Researcher: The target is a DUF211 domain-containing protein, with this sequence: MAAVRRLVIDVLKPHDPPLLTFTKQLAEIESVEGVTSSLIELDQEVQNIKLTFESDDLDFEAIDETIENLGGSVHSVDQVACGDSVVTDRRTLQDG

The starting minibinder is: SLAKFGGNLGMAEAKEVMRELLRELMEIVKKVKSPKEFEEAAKRLYREYRRFLKKQGFDLELVLTFNPDGTILMKIRVSPLPGSNQ

In silico complex, binder last:
């Protein structure tokens, strides 16, 4: 059992909204603790961007839905990092 | 699931299939008890999705890396089959 901690995806988006606005809206998603974006390439119609999302437990459905609502689409999945979401127990046993 | 996809897929639809695979893998990772259980479930799902996509002129790549610290890394790509006009 593991949580999704990082998602690195390529996204095709229209030129509007601007990349900064697009990225800021993705950062507002509750499960997203951080997002960075970089422009890979563009043409007259679209931008191909790389997005890196970080969290203790990413909600991909929310991310995908938000991207689609903004007019973008996930083009490829470069990395999904899943880690164990169970916190290692650091308690000292209390034997009474 | 693949049930919502028809035939005659273009590249855009093939990427929708890839996103569905990702969705299913993320649900599996939350439910399984071990990396080995995840790997077995992921292999079954990958074979199903790859078979479907190959019938449509596409190939599917899934790379799983199981790190010693318990982290699982996944990479997913869909691409046209060689000689395909996709």
């Amino acid at each position: 059992m593991a949580a999704v901690r990082r998602l690195v995806i390529d996204v095709l988006k229209p030129h509007d909204p601007p990349l900064l606005t697009f990225t800021k809206q993705l950062a507002e998603i509750e499960s997203v603790e951080g997002v960075t974006s970089s422009l890979i390439e563009l043409d007259q119609e679209v931008q191909n961007i790389k997005l890196t999302f970080e969290s203790d437990d990413l909600d991909f459905e929310a991310i995908d839905e938000t991207i689609e609502n903004l007019g973008g689409s996930v083009h490829s999945v470069d990395q999904v990092a899943c880690g164990d979401s169970v916190v290692t127990d650091r308690r000292t046993l209390q034997d009474g | 699931s693949l049930a919502k996809f028809g035939g005659n897929l273009g590249m855009a639809e093939a990427k929708e299939v890839m996103r569905e695979l990702l969705r299913e893998l993320m649900e599996i990772v939350k439910k399984v008890k071990s990396p080995k259980e995840f790997e077995e479930a992921a292999k079954r799902l990958y074979r199903e999705y790859r078979r479907f996509l190959k019938k449509q002129g596409f190939d599917l790549e899934l790379v799983l890396t199981f790190n010693p610290d318990g982290t699982i890394l996944m990479k997913i790509r869909v691409s046209p089959l060689p000689g395909s006009n996709q």

Modeller: All the structures and effects here are computed predictions, and none has been confirmed by experiment.

Researcher: Leu73, on the binder's second strand, rests against target Gln79 and Ala81. Tell me plainly whether p.Leu73Tyr is predicted to help or harm binding.

Modeller: Neither, really, so the starting design remains the parent, the best so far and the basis for the next variant. Tyr73 keeps the Gln79 contact but leaves Ala81, and binder Lys15 loses its hydrogen bond to target His75. The ring seems to offer no net advantage.

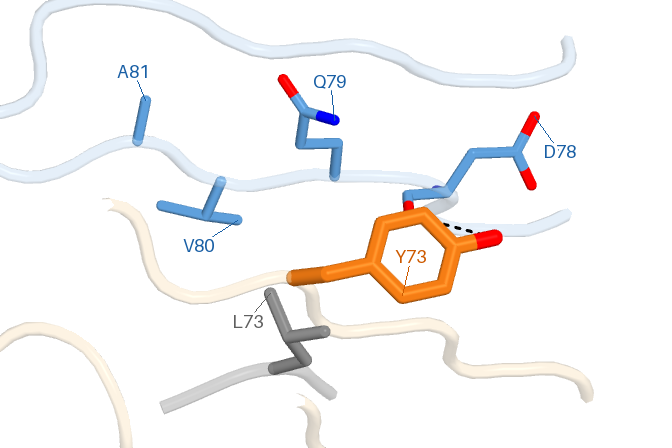
The p.Leu73Tyr edit, with the old side chain in gray, the new one in orange and target Asp78 to Ala81 in blue. Each close-up shows one of several predicted models, with close polar atoms joined by dashes; a bond that most other predictions lack is treated as absent in the text.

Researcher: Binder Ile72, next door, forms a backbone hydrogen bond with target Cys82. Is the p.Ile72Asn variant predicted to be the better binder?

Modeller: No, predicted worse, and the parent stays. The variant has no reliable placement on the target. Asparagine has the same backbone groups but suits strands less well than isoleucine, so it may destabilize the pairing.

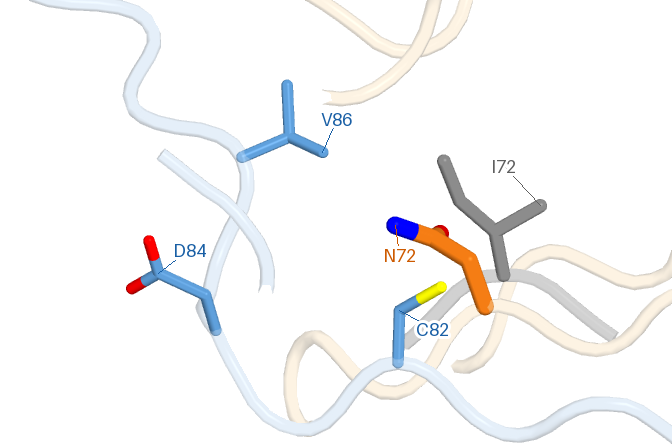
The p.Ile72Asn edit beside target Cys82, Asp84 and Val86.

Researcher: Binder loop residue Lys33 grazes target Met1. On the second strand, Ile76 contacts target Val77 and pairs with its backbone, while Arg77 forms a salt bridge with target Asp78. Does p.Lys33Thr + p.Ile76Lys + p.Arg77Gln enhance predicted affinity over the parent?

Modeller: No, predicted affinity is greatly diminished, and the edits are dropped. The new contacts are too uncertain to describe. A charge in place of hydrophobic Ile76 is a plausible cause, but this variant cannot separate the three edits.

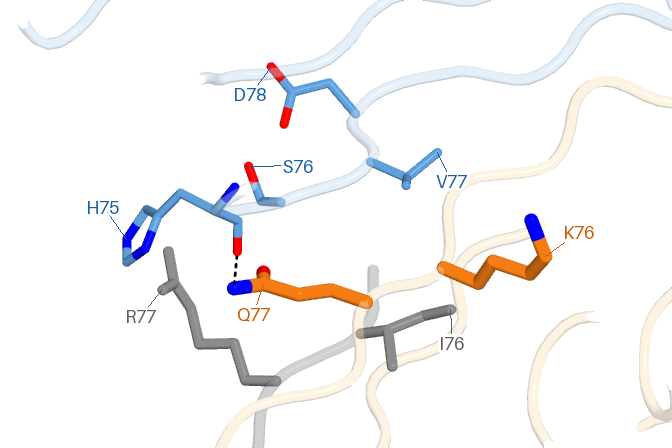
The p.Ile76Lys + p.Arg77Gln edits beside target His75 to Asp78.

Researcher: Lys15, in the binder's first helix, lies against target His75 and hydrogen-bonds to it. Comment on whether p.Lys15Tyr favors or disfavors binding.

Modeller: It strongly favors predicted binding, and this variant becomes the parent. Tyr15 lies against His75 without the hydrogen bond, while binder Arg19 gains one to target Ser73. A broad aromatic ring probably covers the histidine better than a flexible lysine does.

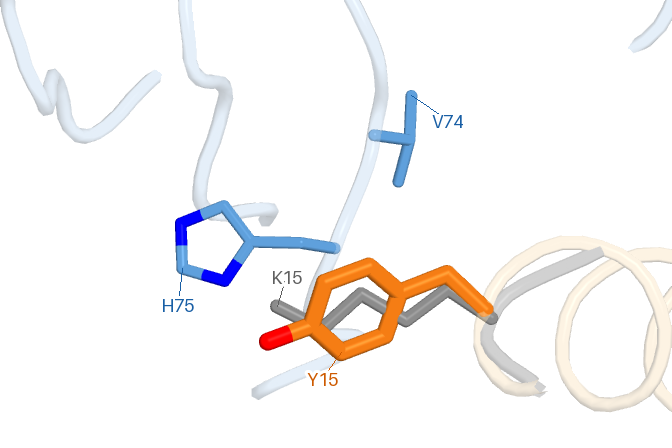
The p.Lys15Tyr edit near target Val74 and His75, with the old binder overlaid on the new pose.

Researcher: Met18, on the same helix, nestles against target Val74, His75, Ser76 and Val77. What is the expected outcome of p.Met18His?

Modeller: Binding is expected to be much diminished, so Met18 stays. No dependable bound arrangement emerges. A rigid, polar ring is probably a poor substitute for a pliable hydrophobic chain beside those valines.

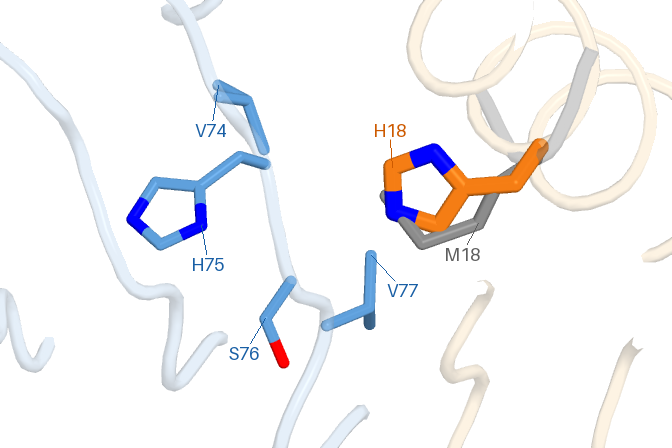
The p.Met18His edit beside target Val74 to Val77.

Researcher: Glu61, on the binder's first strand, only brushes target Gln94. Does p.Glu61Ala help or harm?

Modeller: It harms predicted binding and is not kept. Ala61 has no consistent target contact, the binder shifts, and its Arg19 trades the hydrogen bond to target Ser73 for contact with target Phe60. The faint original contact does not readily explain the loss.

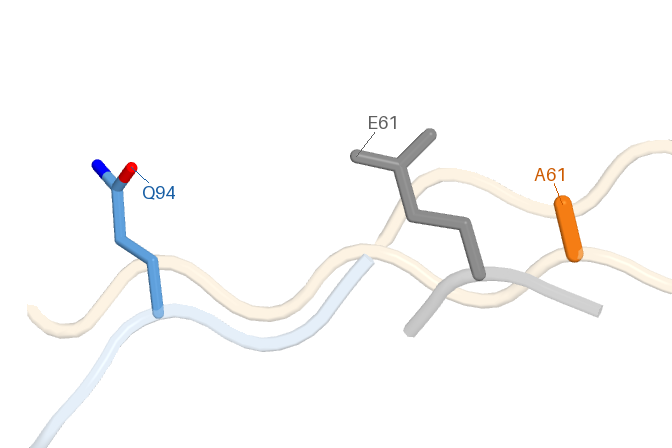
The p.Glu61Ala edit beside target Gln94.

Researcher: Binder Arg19, in the first helix, hydrogen-bonds to target Ser73 and the backbone of target Val74, and also leans on that valine. Is p.Arg19Lys predicted to give the better binder?

Modeller: Yes, predicted far better, and it joins Tyr15 in the parent. Lys19 lies against target Phe60, Asp64 and Val74 and forms salt bridges with target Asp64 and Glu68. Binder Tyr15 gains a hydrogen bond to target His75, though binder Glu16 now sits near the like charge of Glu68. Both side chains are positive, so the gain probably reflects how the shorter lysine fits this acidic patch.

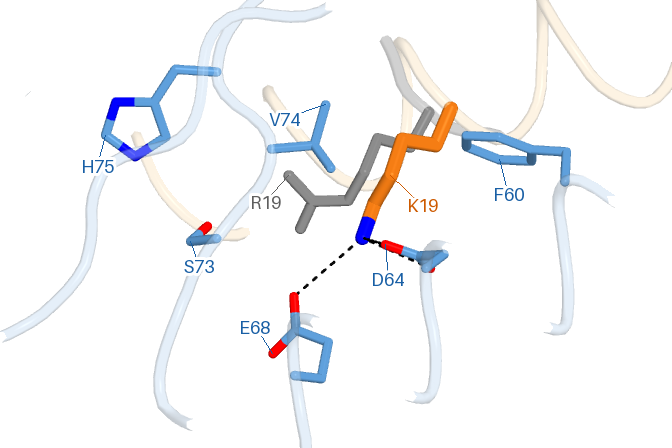
The p.Arg19Lys edit among target Phe60, Asp64, Glu68, Ser73 and Val74.

Researcher: Lys75, on the binder's second strand, touches target Asp78. Does p.Lys75Arg enhance affinity?

Modeller: No, modelled affinity is comparable, and the parent is unchanged. Arg75 makes the same contact with the same charge, so the two seem interchangeable here.

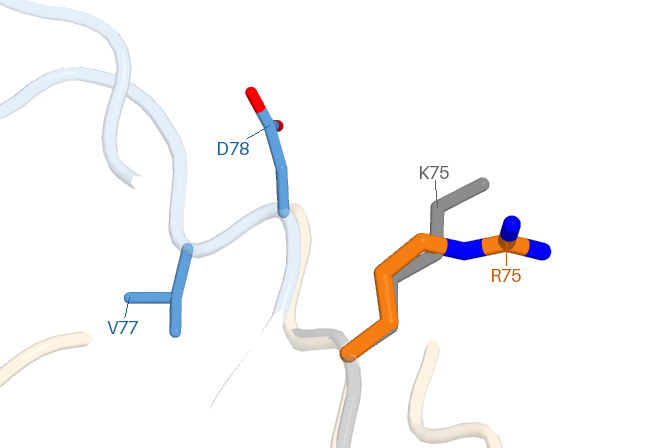
The p.Lys75Arg edit beside target Val77 and Asp78.

Researcher: Binder Tyr15 now has both packing and a hydrogen bond with target His75. Does p.Tyr15His favor or disfavor binding?

Modeller: It disfavors predicted binding, so tyrosine stays. His15 still meets His75 but lacks the hydrogen bond. The smaller ring probably offers less surface and reach.

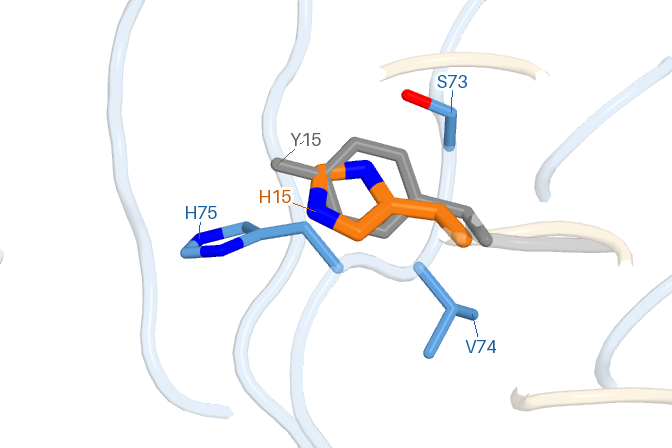
The p.Tyr15His edit beside target Ser73, Val74 and His75.

Researcher: Starting from that same tyrosine against target His75, what is the expected outcome of p.Tyr15Thr?

Modeller: Much weaker binding is expected, and the parent stands. Thr15 touches His75 without a hydrogen bond. Binder Met18 also loses contact with His75, and binder Ile76 loses its packing against target Val77. A short, branched side chain seems to replace tyrosine even less well than a small ring does.

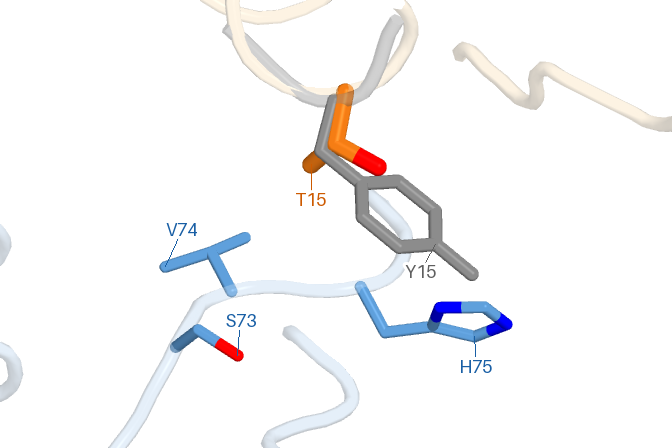
The p.Tyr15Thr edit beside target Ser73, Val74 and His75.

Researcher: Leu22, in the binder's first helix, sits among target Phe60, Val77 and Val80. Tell me plainly whether p.Leu22Trp helps or harms.

Modeller: It harms predicted binding severely, so leucine stays. Trp22 reaches Phe60 and Val80 but not Val77, and the binder moves. Its Tyr15 loses the hydrogen bond to target His75, its Met18 leaves Val77, and its Met26 exchanges Phe60 for target Cys82. Tryptophan is probably too bulky for this hydrophobic site.

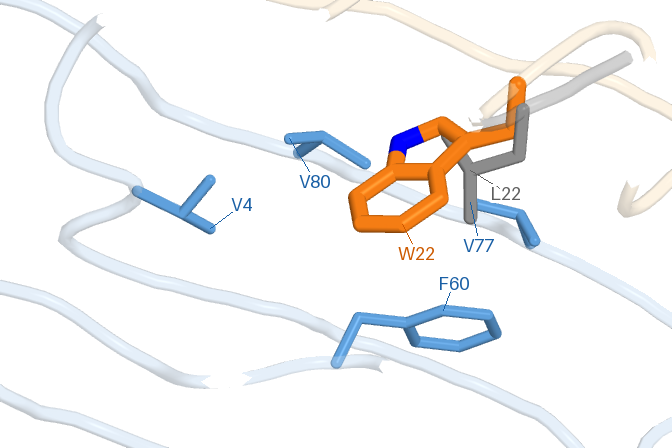
The p.Leu22Trp edit among target Val4, Phe60, Val77 and Val80.

Researcher: Ala41, in the binder's second helix, has no persistent target contact. Is the p.Ala41Lys variant predicted to bind better?

Modeller: No, predicted comparable, and it is not carried forward. Lys41 finds no lasting partner either, which probably explains the indifference.

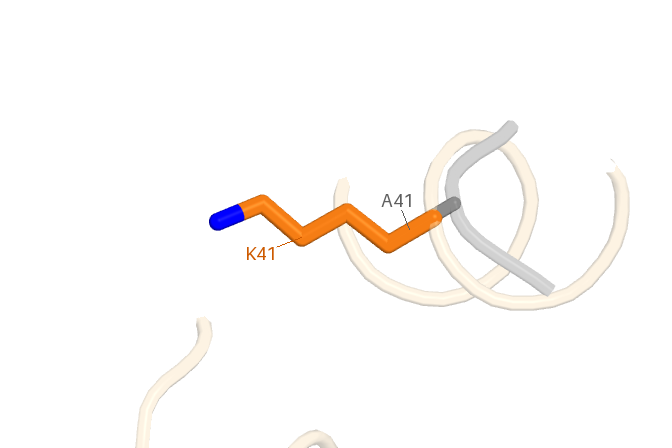
The p.Ala41Lys edit, with no target residue near enough to draw.

Researcher: Neighboring binder Glu40 also lacks a stable target contact. Does p.Glu40Arg enhance affinity over the parent?

Modeller: No, computed affinity is comparable, and the parent stays. The binder's placement changes, but Arg40 does not engage the target, so the charge here seems to matter little.

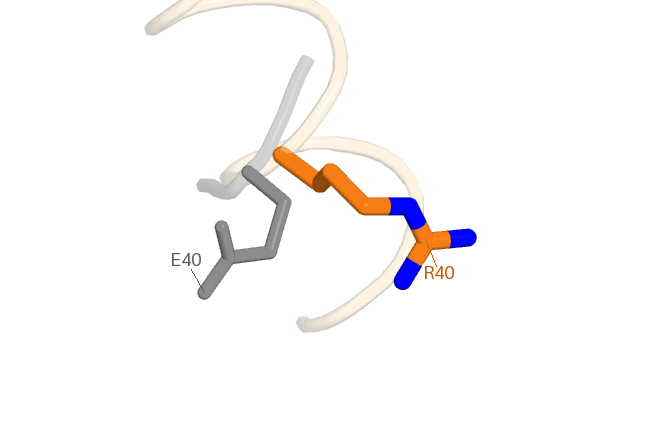
The p.Glu40Arg edit, with no target residue within drawing range.

Researcher: In the binder's first helix, Tyr15 touches and hydrogen-bonds to target His75, Glu16 lies near target Glu68, and Leu22 meets target Phe60, Val77 and Val80. Comment on whether p.Tyr15Met + p.Glu16His + p.Leu22Tyr favors or disfavors binding.

Modeller: It strongly disfavors predicted binding and is set aside. Met15 touches His75 without the hydrogen bond, His16 skims Glu68, and Tyr22 loses Val77. The binder shifts, its Lys19 leaving target Val74 and its Met26 leaving Phe60. Losing the ring at 15 and crowding 22 may outweigh any relief of repulsion at 16, though no edit is isolated.

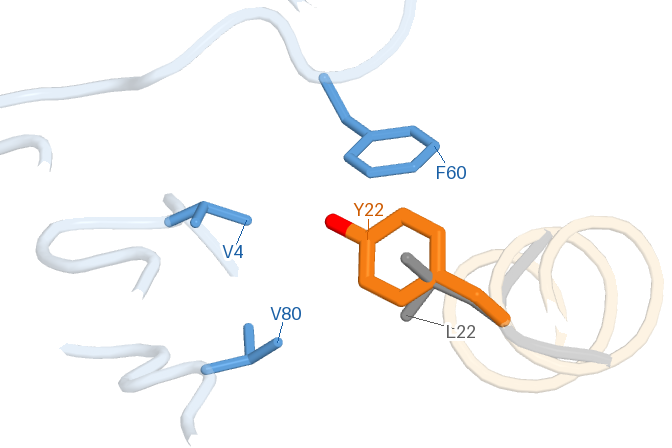
The p.Leu22Tyr edit near target Val4, Phe60 and Val80, with the old binder overlaid on the new pose.

Researcher: Binder Arg77 rests on target Ser76 and forms a salt bridge with target Asp78. What is expected of p.Arg77Gln alone?

Modeller: Binding is expected to be about unchanged, and the parent keeps arginine. Gln77 gives up the salt bridge but hydrogen-bonds to Ser76, which may compensate. This points toward the other edits in p.Lys33Thr + p.Ile76Lys + p.Arg77Gln as the source of that loss, although the parent differs.

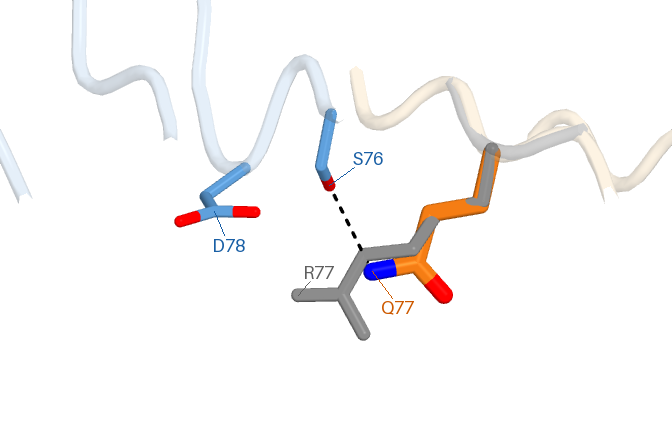
The p.Arg77Gln edit beside target Ser76 and Asp78.

Researcher: Along the binder's first helix, Met18 covers target Val74 to Val77, Leu22 meets target Phe60, Val77 and Val80, and Met26 touches target Val4 and Phe60. Does p.Met18Arg + p.Leu22Phe + p.Met26Gly help or harm?

Modeller: It harms predicted binding greatly, and the parent stays. The variant cannot be placed with confidence. Adding a charge, enlarging one side chain and removing another probably disrupts the helix's hydrophobic face, but each edit's share is unknown.

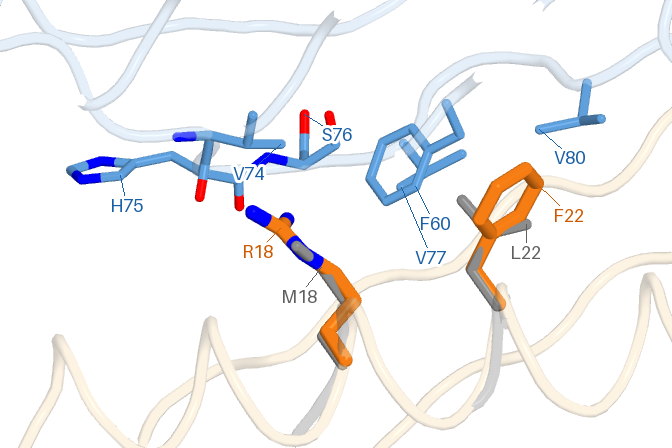
The p.Met18Arg + p.Leu22Phe edits near target Phe60, Val74 to Val77 and Val80, with the variant overlaid on the parent's pose.

Researcher: Binder Met26 contacts target Val4 and Phe60, its helix neighbor Glu27 has no regular target partner, and binder Lys75 touches target Asp78. Is p.Met26Ile + p.Glu27Arg + p.Lys75Arg predicted to give the better binder?

Modeller: Yes, predicted better, and all three edits are kept. Ile26 retains only Val4, Arg27 has no regular partner, and Arg75 still touches Asp78. The binder shifts, and its Lys30 gains a salt bridge with target Asp57, which may explain the gain. Alone, p.Lys75Arg makes little difference, but neither helix edit can be credited individually.

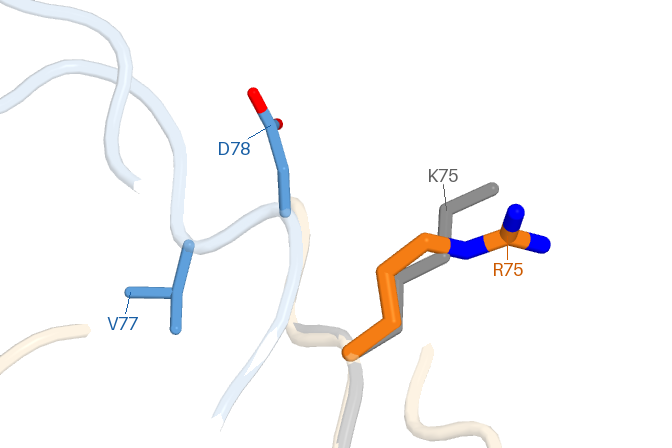
The p.Lys75Arg edit near target Val77 and Asp78, with the old binder overlaid on the new pose.

Researcher: Which design ranks best overall?

Modeller: The one carrying p.Lys15Tyr + p.Arg19Lys + p.Met26Ile + p.Glu27Arg + p.Lys75Arg. It is predicted to bind far better than the start, with a confidently modelled interface. Its sequence is: SLAKFGGNLGMAEAYEVMKELLRELIRIVKKVKSPKEFEEAAKRLYREYRRFLKKQGFDLELVLTFNPDGTILMRIRVSPLPGSNQ

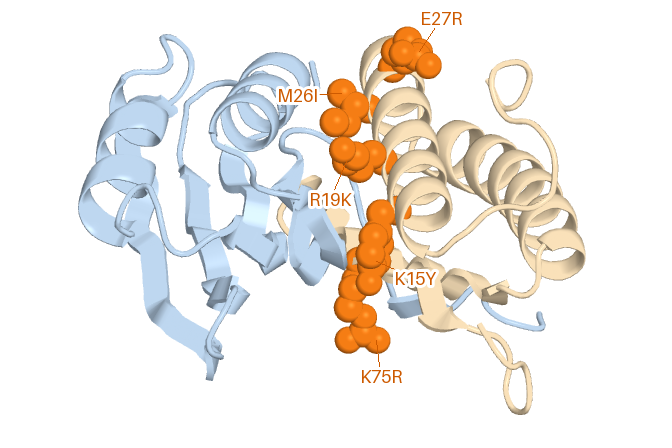
The final complex, with the target in pale blue, the binder in pale orange and side chains that differ from the start as orange spheres.

Researcher: What does this target want from a binder?

Modeller: The predictions favor a helix with closely fitted side chains: tyrosine at 15 against target His75, lysine at 19 between target Asp64 and Glu68, and moderately sized hydrophobic residues at 18 and 22 over target Phe60, Val74, Val77 and Val80. Binder Arg23 adds salt bridges to target Glu61 and Asp64, and binder Lys30 adds one to target Asp57.

They also favor backbone pairing. Binder Ile72, Met74 and Ile76 pair with target Cys82, Val80 and Val77, where hydrophobic strand formers appear suitable. Binder Leu62, Leu64 and Phe66 pair with target Leu93, Arg91 and Asp89, though no variant probes them.

The single edits at binder positions 40, 41, 73, 75 and 77 change little. The predictions argue against smaller residues at 15, histidine at 18, tryptophan and perhaps other aromatics at 22, asparagine at 72 and, for unclear reasons, alanine at 61.